# An antibody Fv against an ArnR1-like winged helix-turn-helix domain

Our target is an ArnR1-like winged helix-turn-helix domain-containing protein from Euryarchaeota.

Target sequence: MLNEIEIAVLISICHKTKMSKKVHIPKQYFLNRFKGRKRVYAEKALLSLIKKGYVIKHPTRGEMTYQLTDFGRKECMKFAGS

Starting antibody: VH: QVQLQESGPGLVKPSETLSLTCTVSGGSISTSNLYWGWIRQPPGKGLEWIGSINYRGTTYYNPSLKSRVTISVDTSKNQFSLKMNSMTAADTAVYYCARIYEGRPFLNLSRTTRIIDYWGQGTLVTVSS VL: QSALTQPPSVSGAPGQRVAISCTGSSANTVEGISIHWYQQLPRTAPKLLIYGNSFPHSGVPDRFSGSQSGTSASLVITGLQPEDEADYFCQSYEDSRNAVVFGTGTKVTVL

A model of the two together, with the target as the first chain:
Amino acid sequence: MLNEIEIAVLISICHKTKMSKKVHIPKQYFLNRFKGRKRVYAEKALLSLIKKGYVIKHPTRGEMTYQLTDFGRKECMKFAGS
Amino acid sequence: QVQLQESGPGLVKPSETLSLTCTVSGGSISTSNLYWGWIRQPPGKGLEWIGSINYRGTTYYNPSLKSRVTISVDTSKNQFSLKMNSMTAADTAVYYCARIYEGRPFLNLSRTTRIIDYWGQGTLVTVSS
Amino acid sequence: QSALTQPPSVSGAPGQRVAISCTGSSANTVEGISIHWYQQLPRTAPKLLIYGNSFPHSGVPDRFSGSQSGTSASLVITGLQPEDEADYFCQSYEDSRNAVVFGTGTKVTVL
Repeated sequence: MLNEIEIAVLISICHKTKMSKKVHIPKQYFLNRFKGRKRVYAEKALLSLIKKGYVIKHPTRGEMTYQLTDFGRKECMKFAGS
Repeated sequence: QVQLQESGPGLVKPSETLSLTCTVSGGSISTSNLYWGWIRQPPGKGLEWIGSINYRGTTYYNPSLKSRVTISVDTSKNQFSLKMNSMTAADTAVYYCARIYEGRPFLNLSRTTRIIDYWGQGTLVTVSS
Repeated sequence: QSALTQPPSVSGAPGQRVAISCTGSSANTVEGISIHWYQQLPRTAPKLLIYGNSFPHSGVPDRFSGSQSGTSASLVITGLQPEDEADYFCQSYEDSRNAVVFGTGTKVTVL
């Protein structure tokens, strides 16, 4: 069961990847919408989503990127995020 | 995209039973951490939650209506239903079916929350003698 | 205790800021509880606007924001537009009763 900031971060990833498990994106693409204190909590929520198996890290030469697992994609389908 | 569609009669006589069905498309009713709910709104008035059910049959009702309401689910048809007996003029309302996401409050993991993320278009039910 | 009280109406001219309060029957009903907000345009079903006090649903314009301040939750519309004329409802969940609770509703009028 996810809390609301975990939901919001996961939905942001799903939107930016267009629900694709093959797309991997840098953190700023899906976290920049969270300002001030919310950004701090959103970064913690990202770590929690990784620990829970909704999101995985995908290293690149430049920066860390992130992508959906099957579990993450299915969870997005349980929430309104067309 | 998930869609919800109410169906049933628009006119009910006093003392009779209302029977409505909601058909879910674009997603499965057999999904964990989701509830399927009924909500009503008398013309020009506010929203009242009637009750909710999950795919396993776990059901919750508004205490003020519980004695005359039954909500059921048919996972094979991807549908859920409302029966409300002993209808009166006070029950005239638009009836919505809805999908309800179960989560936790942002900073309070000891509680739960319910987010209504999809609503049907609503169906007017008039109780008239 | 499950009542959430909202003002019956608020109004503003285009471009102005309006705020809608959502107050529980006791001071602690909104503290540590999520408040969600719904917009109901005339003759339509409600739509999710804000969840978890302050997280906008997909496609919600930036002029809509939500917050919680101890005893109440608030929905704020900045840069008010004619299409924002609608009814707005807050909603909570009462774990002890397993009950969804709606606020009394607020009509926003654009002058």

Nothing here rests on measurement: every structure and every effect on binding is predicted.

## The heavy chain at the two ends of the target

We begin with heavy-chain Gly103Leu, numbering sequentially along each chain. This CDR-H3 glycine just grazes the target's Met1 and Leu2. The mutant is likely a far poorer binder than the starting design, which remains the best design so far. No reliable bound pose emerges. Next door, heavy-chain Arg104 pairs its backbone with the target's, and a bulky leucine may crowd that close approach.

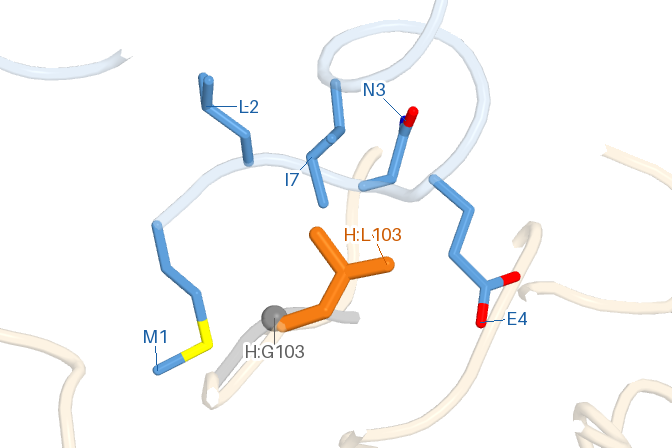
Heavy-chain Gly103Leu overlaid on the earlier pose near target Met1, Leu2, Asn3, Glu4 and Ile7, with the old side chain gray, the new one orange and target residues blue. Dashes in these pictures mark polar contacts in a single prediction; the discussion ignores those that don't recur across predictions.

Now take heavy-chain Arg99Tyr, also in CDR-H3. The arginine hydrogen-bonds to the backbone of target Met77 and Lys78. We have to call predicted binding greatly weakened, and we keep arginine. The mutant cannot be placed with confidence. Carbonyls near the end of a helix welcome a positive group with several hydrogen-bond donors, and a rigid, neutral tyrosine is probably a poor substitute.

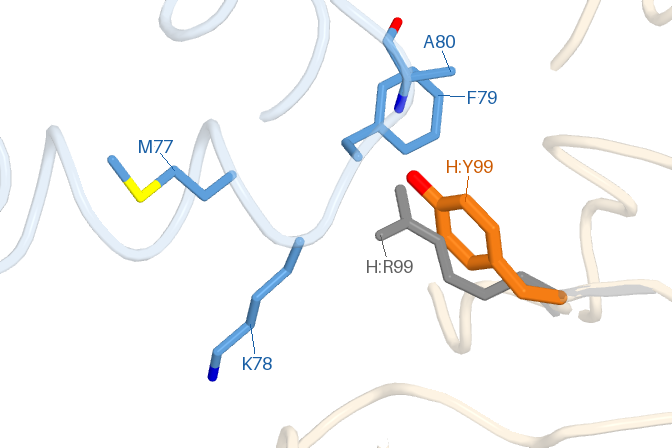
Heavy-chain Arg99Tyr overlaid on the earlier pose, with target Met77, Lys78, Phe79 and Ala80.

## Aromatic rings and the contacts with Lys78

Over in CDR-L2, we have light-chain Phe55Tyr. The phenylalanine lies against target Glu4, Ile5, Ala8 and Phe34. The predicted outcome is a large loss of affinity, so phenylalanine stays. Tyrosine touches the very same residues, so the contacts alone don't explain it. Perhaps the added hydroxyl is costly to accommodate in this mostly nonpolar patch.

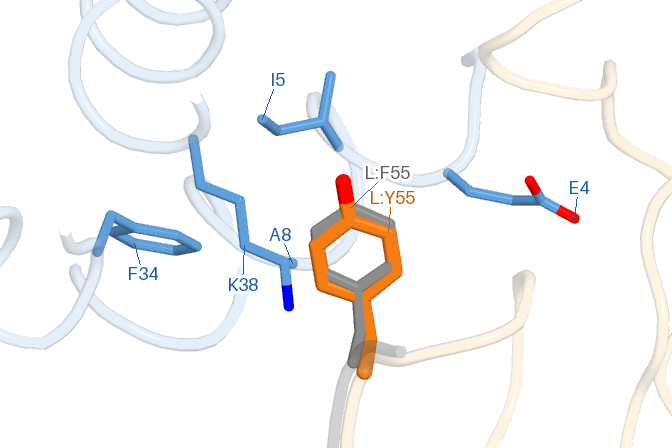
Light-chain Phe55Tyr with target Glu4, Ile5, Ala8, Phe34 and Lys38.

Heavy-chain Asn33Ser takes us to CDR-H1, where the asparagine brushes target Met1 and Lys78. Placed in the best design so far, this mutation shifts predicted binding favorably, and we carry it forward. Serine keeps only the faint contact with Lys78. No new bond accounts for the gain, though a smaller residue might let the loop settle more comfortably.

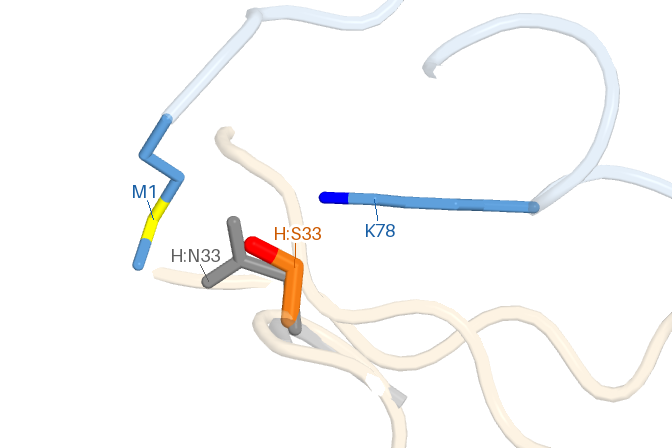
Heavy-chain Asn33Ser with target Met1 and Lys78.

Consider heavy-chain Phe106Leu. This CDR-H3 ring rests on target Ile5 and Tyr41, while its backbone hydrogen-bonds to Glu4. The computed outcome is a large loss of binding, and the mutation is dropped. Leucine retains both packing partners and the backbone bond, leaving no obvious cause. Its branched shape may fit less well than a flat ring; evidently being hydrophobic is not enough.

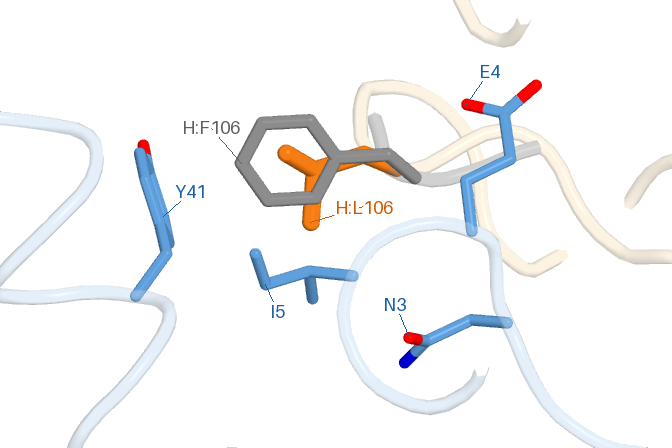
Heavy-chain Phe106Leu with target Asn3, Glu4, Ile5 and Tyr41.

Back in CDR-H1 comes heavy-chain Ser32Thr. The serine hydrogen-bonds to target Lys78 through both backbone and side chain. The mutant is likely on par with the best design so far, and we stay with serine. Threonine makes both bonds too, and its extra methyl group seems to make little difference.

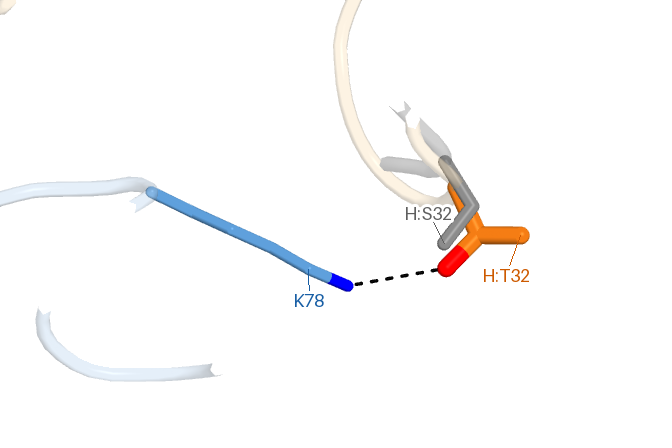
Heavy-chain Ser32Thr with target Lys78.

## Glycines beside the target's N-terminus

Look at light-chain Gly52His in CDR-L2, where the glycine makes only slight contact with target Glu4. By the prediction, binding is much weaker than in the best design so far, and glycine stays. There is no trustworthy pose to inspect. A side chain here may intrude on the space Glu4 needs, or the loop may require a backbone shape that glycine adopts most easily.

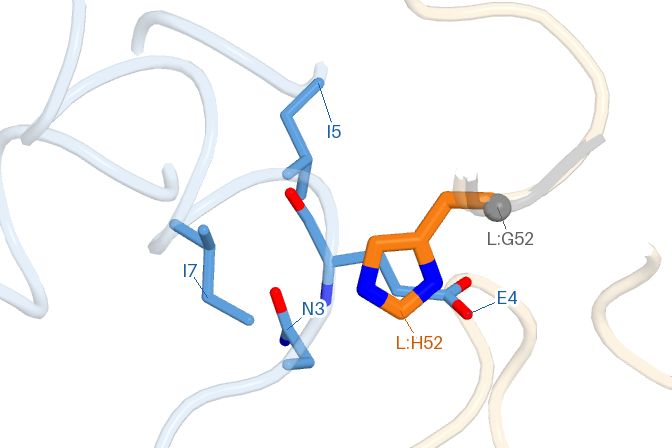
Light-chain Gly52His overlaid on the earlier pose, with target Asn3, Glu4, Ile5 and Ile7.

Heavy-chain Gly103Ala returns us to the glycine that grazes target Met1 and Leu2. Here the prediction is a gain of affinity, and alanine joins Ser33 in the best design so far. It keeps both light contacts and adds another, with Ile7. A methyl group may fill a small gap or steady the loop. Recall the leucine: this space seems to take a little bulk, but not much.

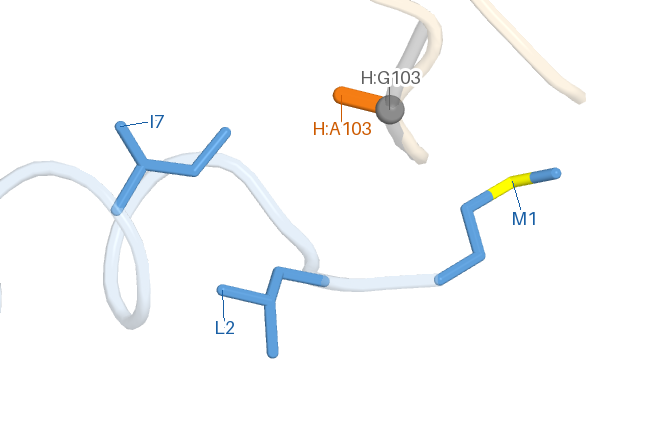
Heavy-chain Gly103Ala with target Met1, Leu2 and Ile7.

The same substitution in CDR-L2 is light-chain Gly52Ala, at the glycine skimming target Glu4. In the best design so far, it shifts predicted binding sharply for the worse, and we leave it behind. As with histidine, no convincing pose appears. If even a methyl is unwelcome, this position probably needs glycine itself, for clearance or for backbone geometry.

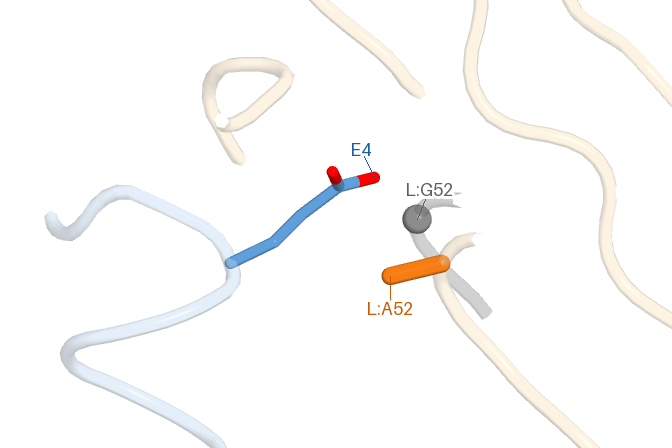
Light-chain Gly52Ala with target Glu4.

## The margins of CDR-H3

At the base of the loop we have heavy-chain Tyr118Phe. The tyrosine touched target Ala80 at the start, but has no consistent contact in the current design. The outcome is no real change in modelled binding, so we keep tyrosine. Phenylalanine has no consistent contact either, which suggests the hydroxyl is doing little here.

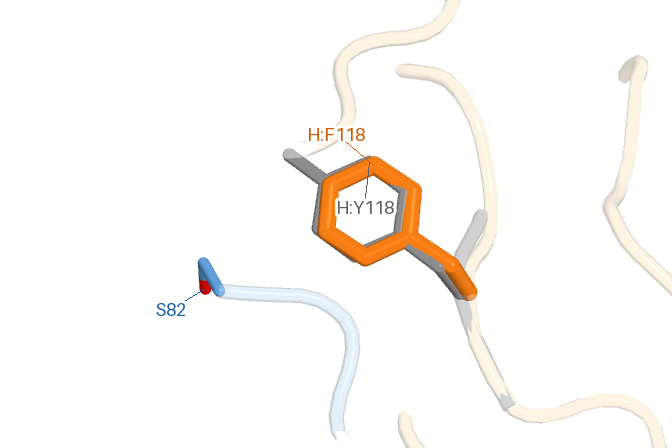
Heavy-chain Tyr118Phe with target Ser82.

Further out along the loop is heavy-chain Leu107Ser. At this stage the leucine only brushes target Tyr41. The mutant is likely a much poorer binder than the best design so far, and leucine remains. Serine makes no lasting contact, and the whole pose moves. Heavy-chain Ser32 and Leu34 lose their contacts with target Lys78, and heavy-chain Arg99 loses its bond to the Met77 backbone. So a residue with little direct contact may still help position the loop, and with it the antibody.

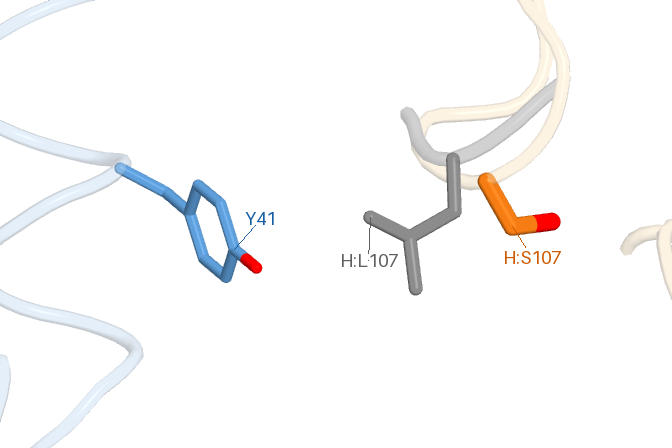
Heavy-chain Leu107Ser with target Tyr41.

## Around the charged residues Lys78 and Glu4

Heavy-chain Leu34Asp changes a CDR-H1 leucine that leans on target Lys78. The prediction has binding greatly weakened, and the mutation is not kept. You might hope for a salt bridge, but no dependable pose forms. Remember that lysine has a long hydrocarbon stem. Leucine probably covers that stem, where a short, charged aspartate would lose water without a good partner.

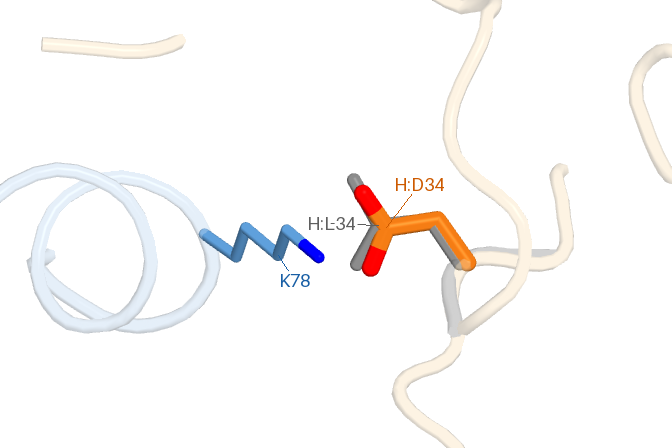
Heavy-chain Leu34Asp overlaid on the earlier pose, with target Lys78.

In CDR-L1 we come to light-chain Ser34Phe. This serine hydrogen-bonds to target Glu4. The predicted outcome is a steep loss of affinity, so serine stays. The binding arrangement becomes uncertain. Phenylalanine removes the hydroxyl and brings a large nonpolar ring up to a carboxylate, and either change could be responsible.

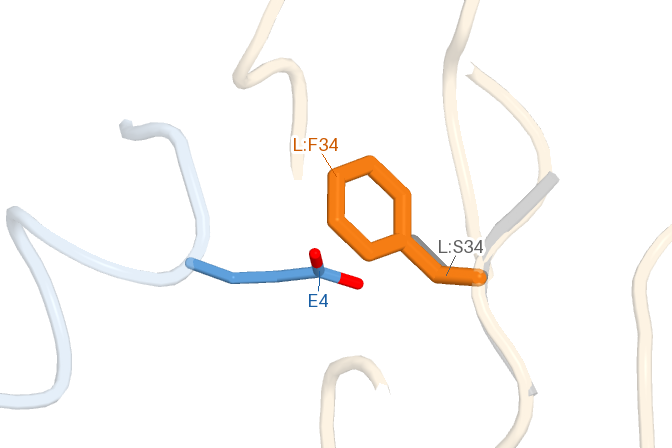
Light-chain Ser34Phe overlaid on the earlier pose, with target Glu4.

Now heavy-chain Phe106Asp. The ring currently contacts target Asn3, Ile5 and Tyr41, with the backbone still bonded to Glu4. Put into the best design so far, aspartate shifts predicted binding strongly against us, and we discard it. No pose is well supported. The packing of the ring is presumably lost, and the new negative charge may be repelled by Glu4.

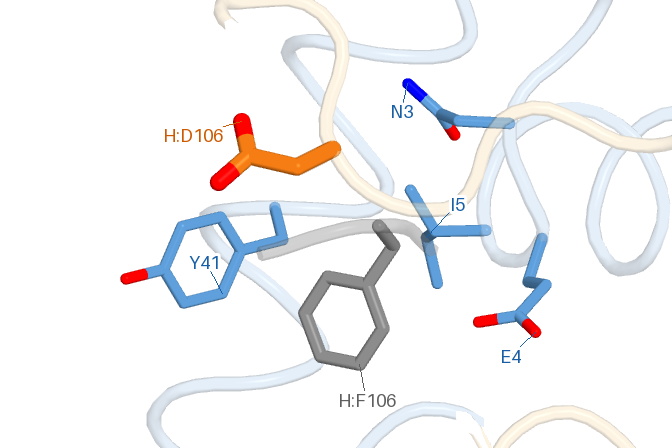
Heavy-chain Phe106Asp overlaid on the earlier pose, with target Asn3, Glu4, Ile5 and Tyr41.

## Polar groups facing the target's helices

Heavy-chain Asp117Asn sits at the base of CDR-H3, where the aspartate now lies against target Phe79. The outcome is a predicted gain in binding, and we carry asparagine forward with Ser33 and Ala103. It keeps the Phe79 contact and adds a hydrogen bond to the Lys78 backbone, while heavy-chain Tyr118 picks up target Gly81. An amide can donate to a backbone carbonyl, which a carboxylate cannot, and that plausibly explains the gain.

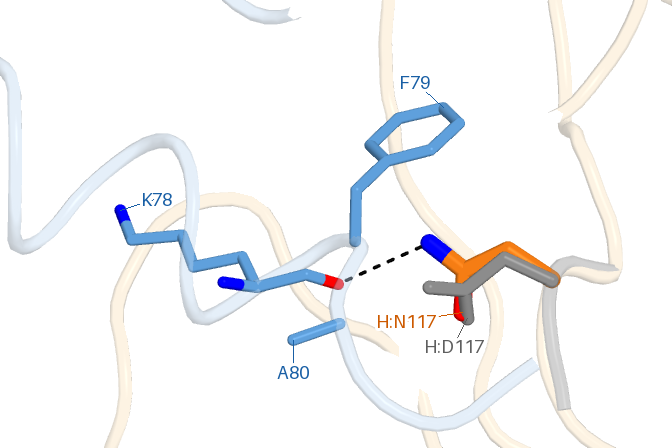
Heavy-chain Asp117Asn with target Lys78, Phe79 and Ala80.

With heavy-chain Ser32Asp, we revisit the serine that bonds to target Lys78 through backbone and side chain. This mutant is expected to bind about as well as the best design so far, and serine is retained. Only the backbone bond survives. That bond is common to serine, threonine and aspartate, so the side chain may matter little, or attraction to the lysine may offset the missing bond.

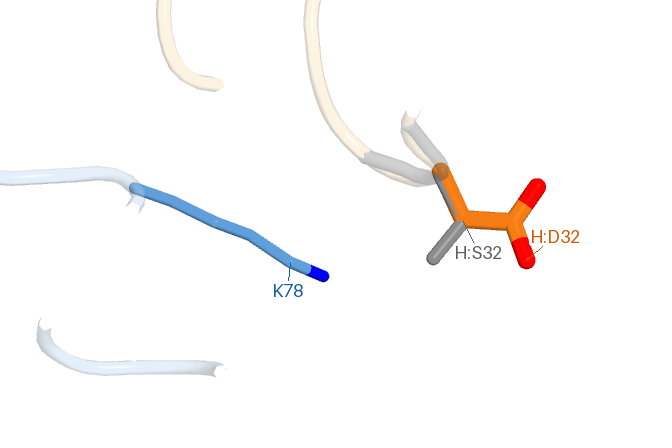
Heavy-chain Ser32Asp with target Lys78.

Then there is heavy-chain Phe106Asn, replacing the ring that contacts target Asn3, Ile5 and Tyr41 and whose backbone bonds to Glu4. We call predicted binding essentially unchanged, and keep phenylalanine. Asparagine gives up Asn3 and Tyr41 but holds the original backbone bond. It also packs against Glu4 and Ile5 and hydrogen-bonds to both of their backbones. Those new bonds may repay the loss of the ring. Leucine cannot make them, and aspartate brings a charge, although both were tried in earlier backgrounds.

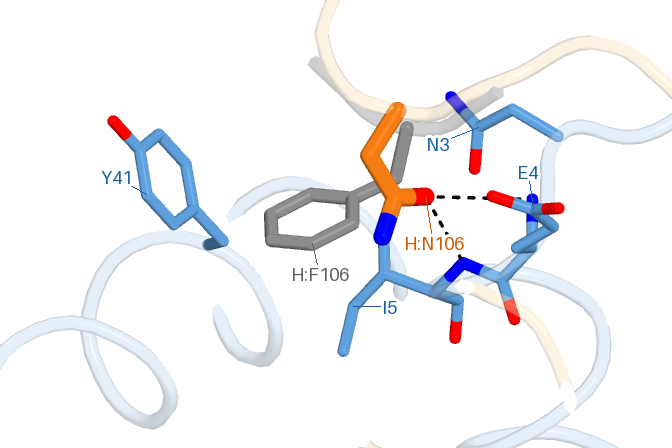
Heavy-chain Phe106Asn with target Asn3, Glu4, Ile5 and Tyr41.

## The complete interface

The best design overall carries heavy-chain Asn33Ser/Gly103Ala/Asp117Asn. It is predicted to bind far better than the starting design, with a confidently modelled interface.

Final antibody: VH: QVQLQESGPGLVKPSETLSLTCTVSGGSISTSSLYWGWIRQPPGKGLEWIGSINYRGTTYYNPSLKSRVTISVDTSKNQFSLKMNSMTAADTAVYYCARIYEARPFLNLSRTTRIINYWGQGTLVTVSS VL: QSALTQPPSVSGAPGQRVAISCTGSSANTVEGISIHWYQQLPRTAPKLLIYGNSFPHSGVPDRFSGSQSGTSASLVITGLQPEDEADYFCQSYEDSRNAVVFGTGTKVTVL

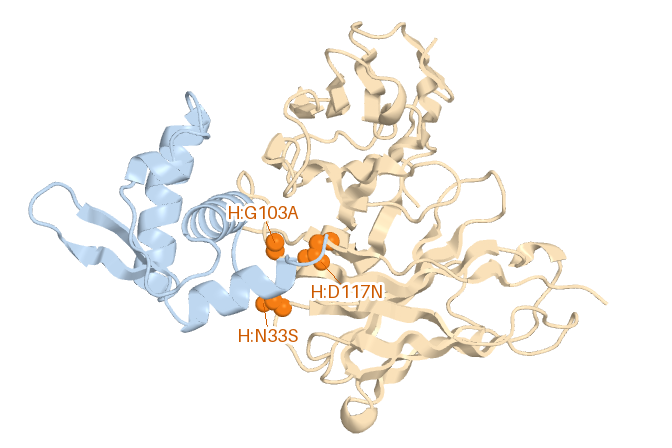
The whole final complex, with the target pale blue, the antibody pale orange and the side chains that differ from the start as orange spheres.

So what does this target want? The predictions favor holding both of its ends together. At the C-terminal end, they favor hydrogen-bond donors facing the backbone: heavy-chain Arg99, which now reaches target Lys78, Phe79 and Ala80, and the neutral amide of heavy-chain Asn117. Target Lys78 also takes nonpolar packing from heavy-chain Leu34 and a backbone bond from heavy-chain position 32, where serine, threonine and aspartate all serve. Beside these, serine is preferred to asparagine at heavy-chain position 33.

At the N-terminal end, the predictions favor the small hydroxyl of light-chain Ser34 for target Glu4, glycine at light-chain position 52, and phenylalanine at light-chain position 55 against target Ile5, Ala8 and Phe34. In the heavy chain, they favor alanine at 103, phenylalanine or asparagine at 106, and leucine at 107 beside target Tyr41. Heavy-chain Tyr101 and light-chain Tyr51 each span target Ile7 and Phe79, and heavy-chain Arg104 pairs with the N-terminal backbone, though none of these three was varied.

The predictions argue against added bulk at light-chain positions 34 and 52, and against a hydroxyl on the ring at light-chain 55. In the heavy chain, they disfavor aspartate at 34 or 106, tyrosine at 99, leucine at 103 or 106, and serine at 107. What they reward are small adjustments that leave the main contacts in place.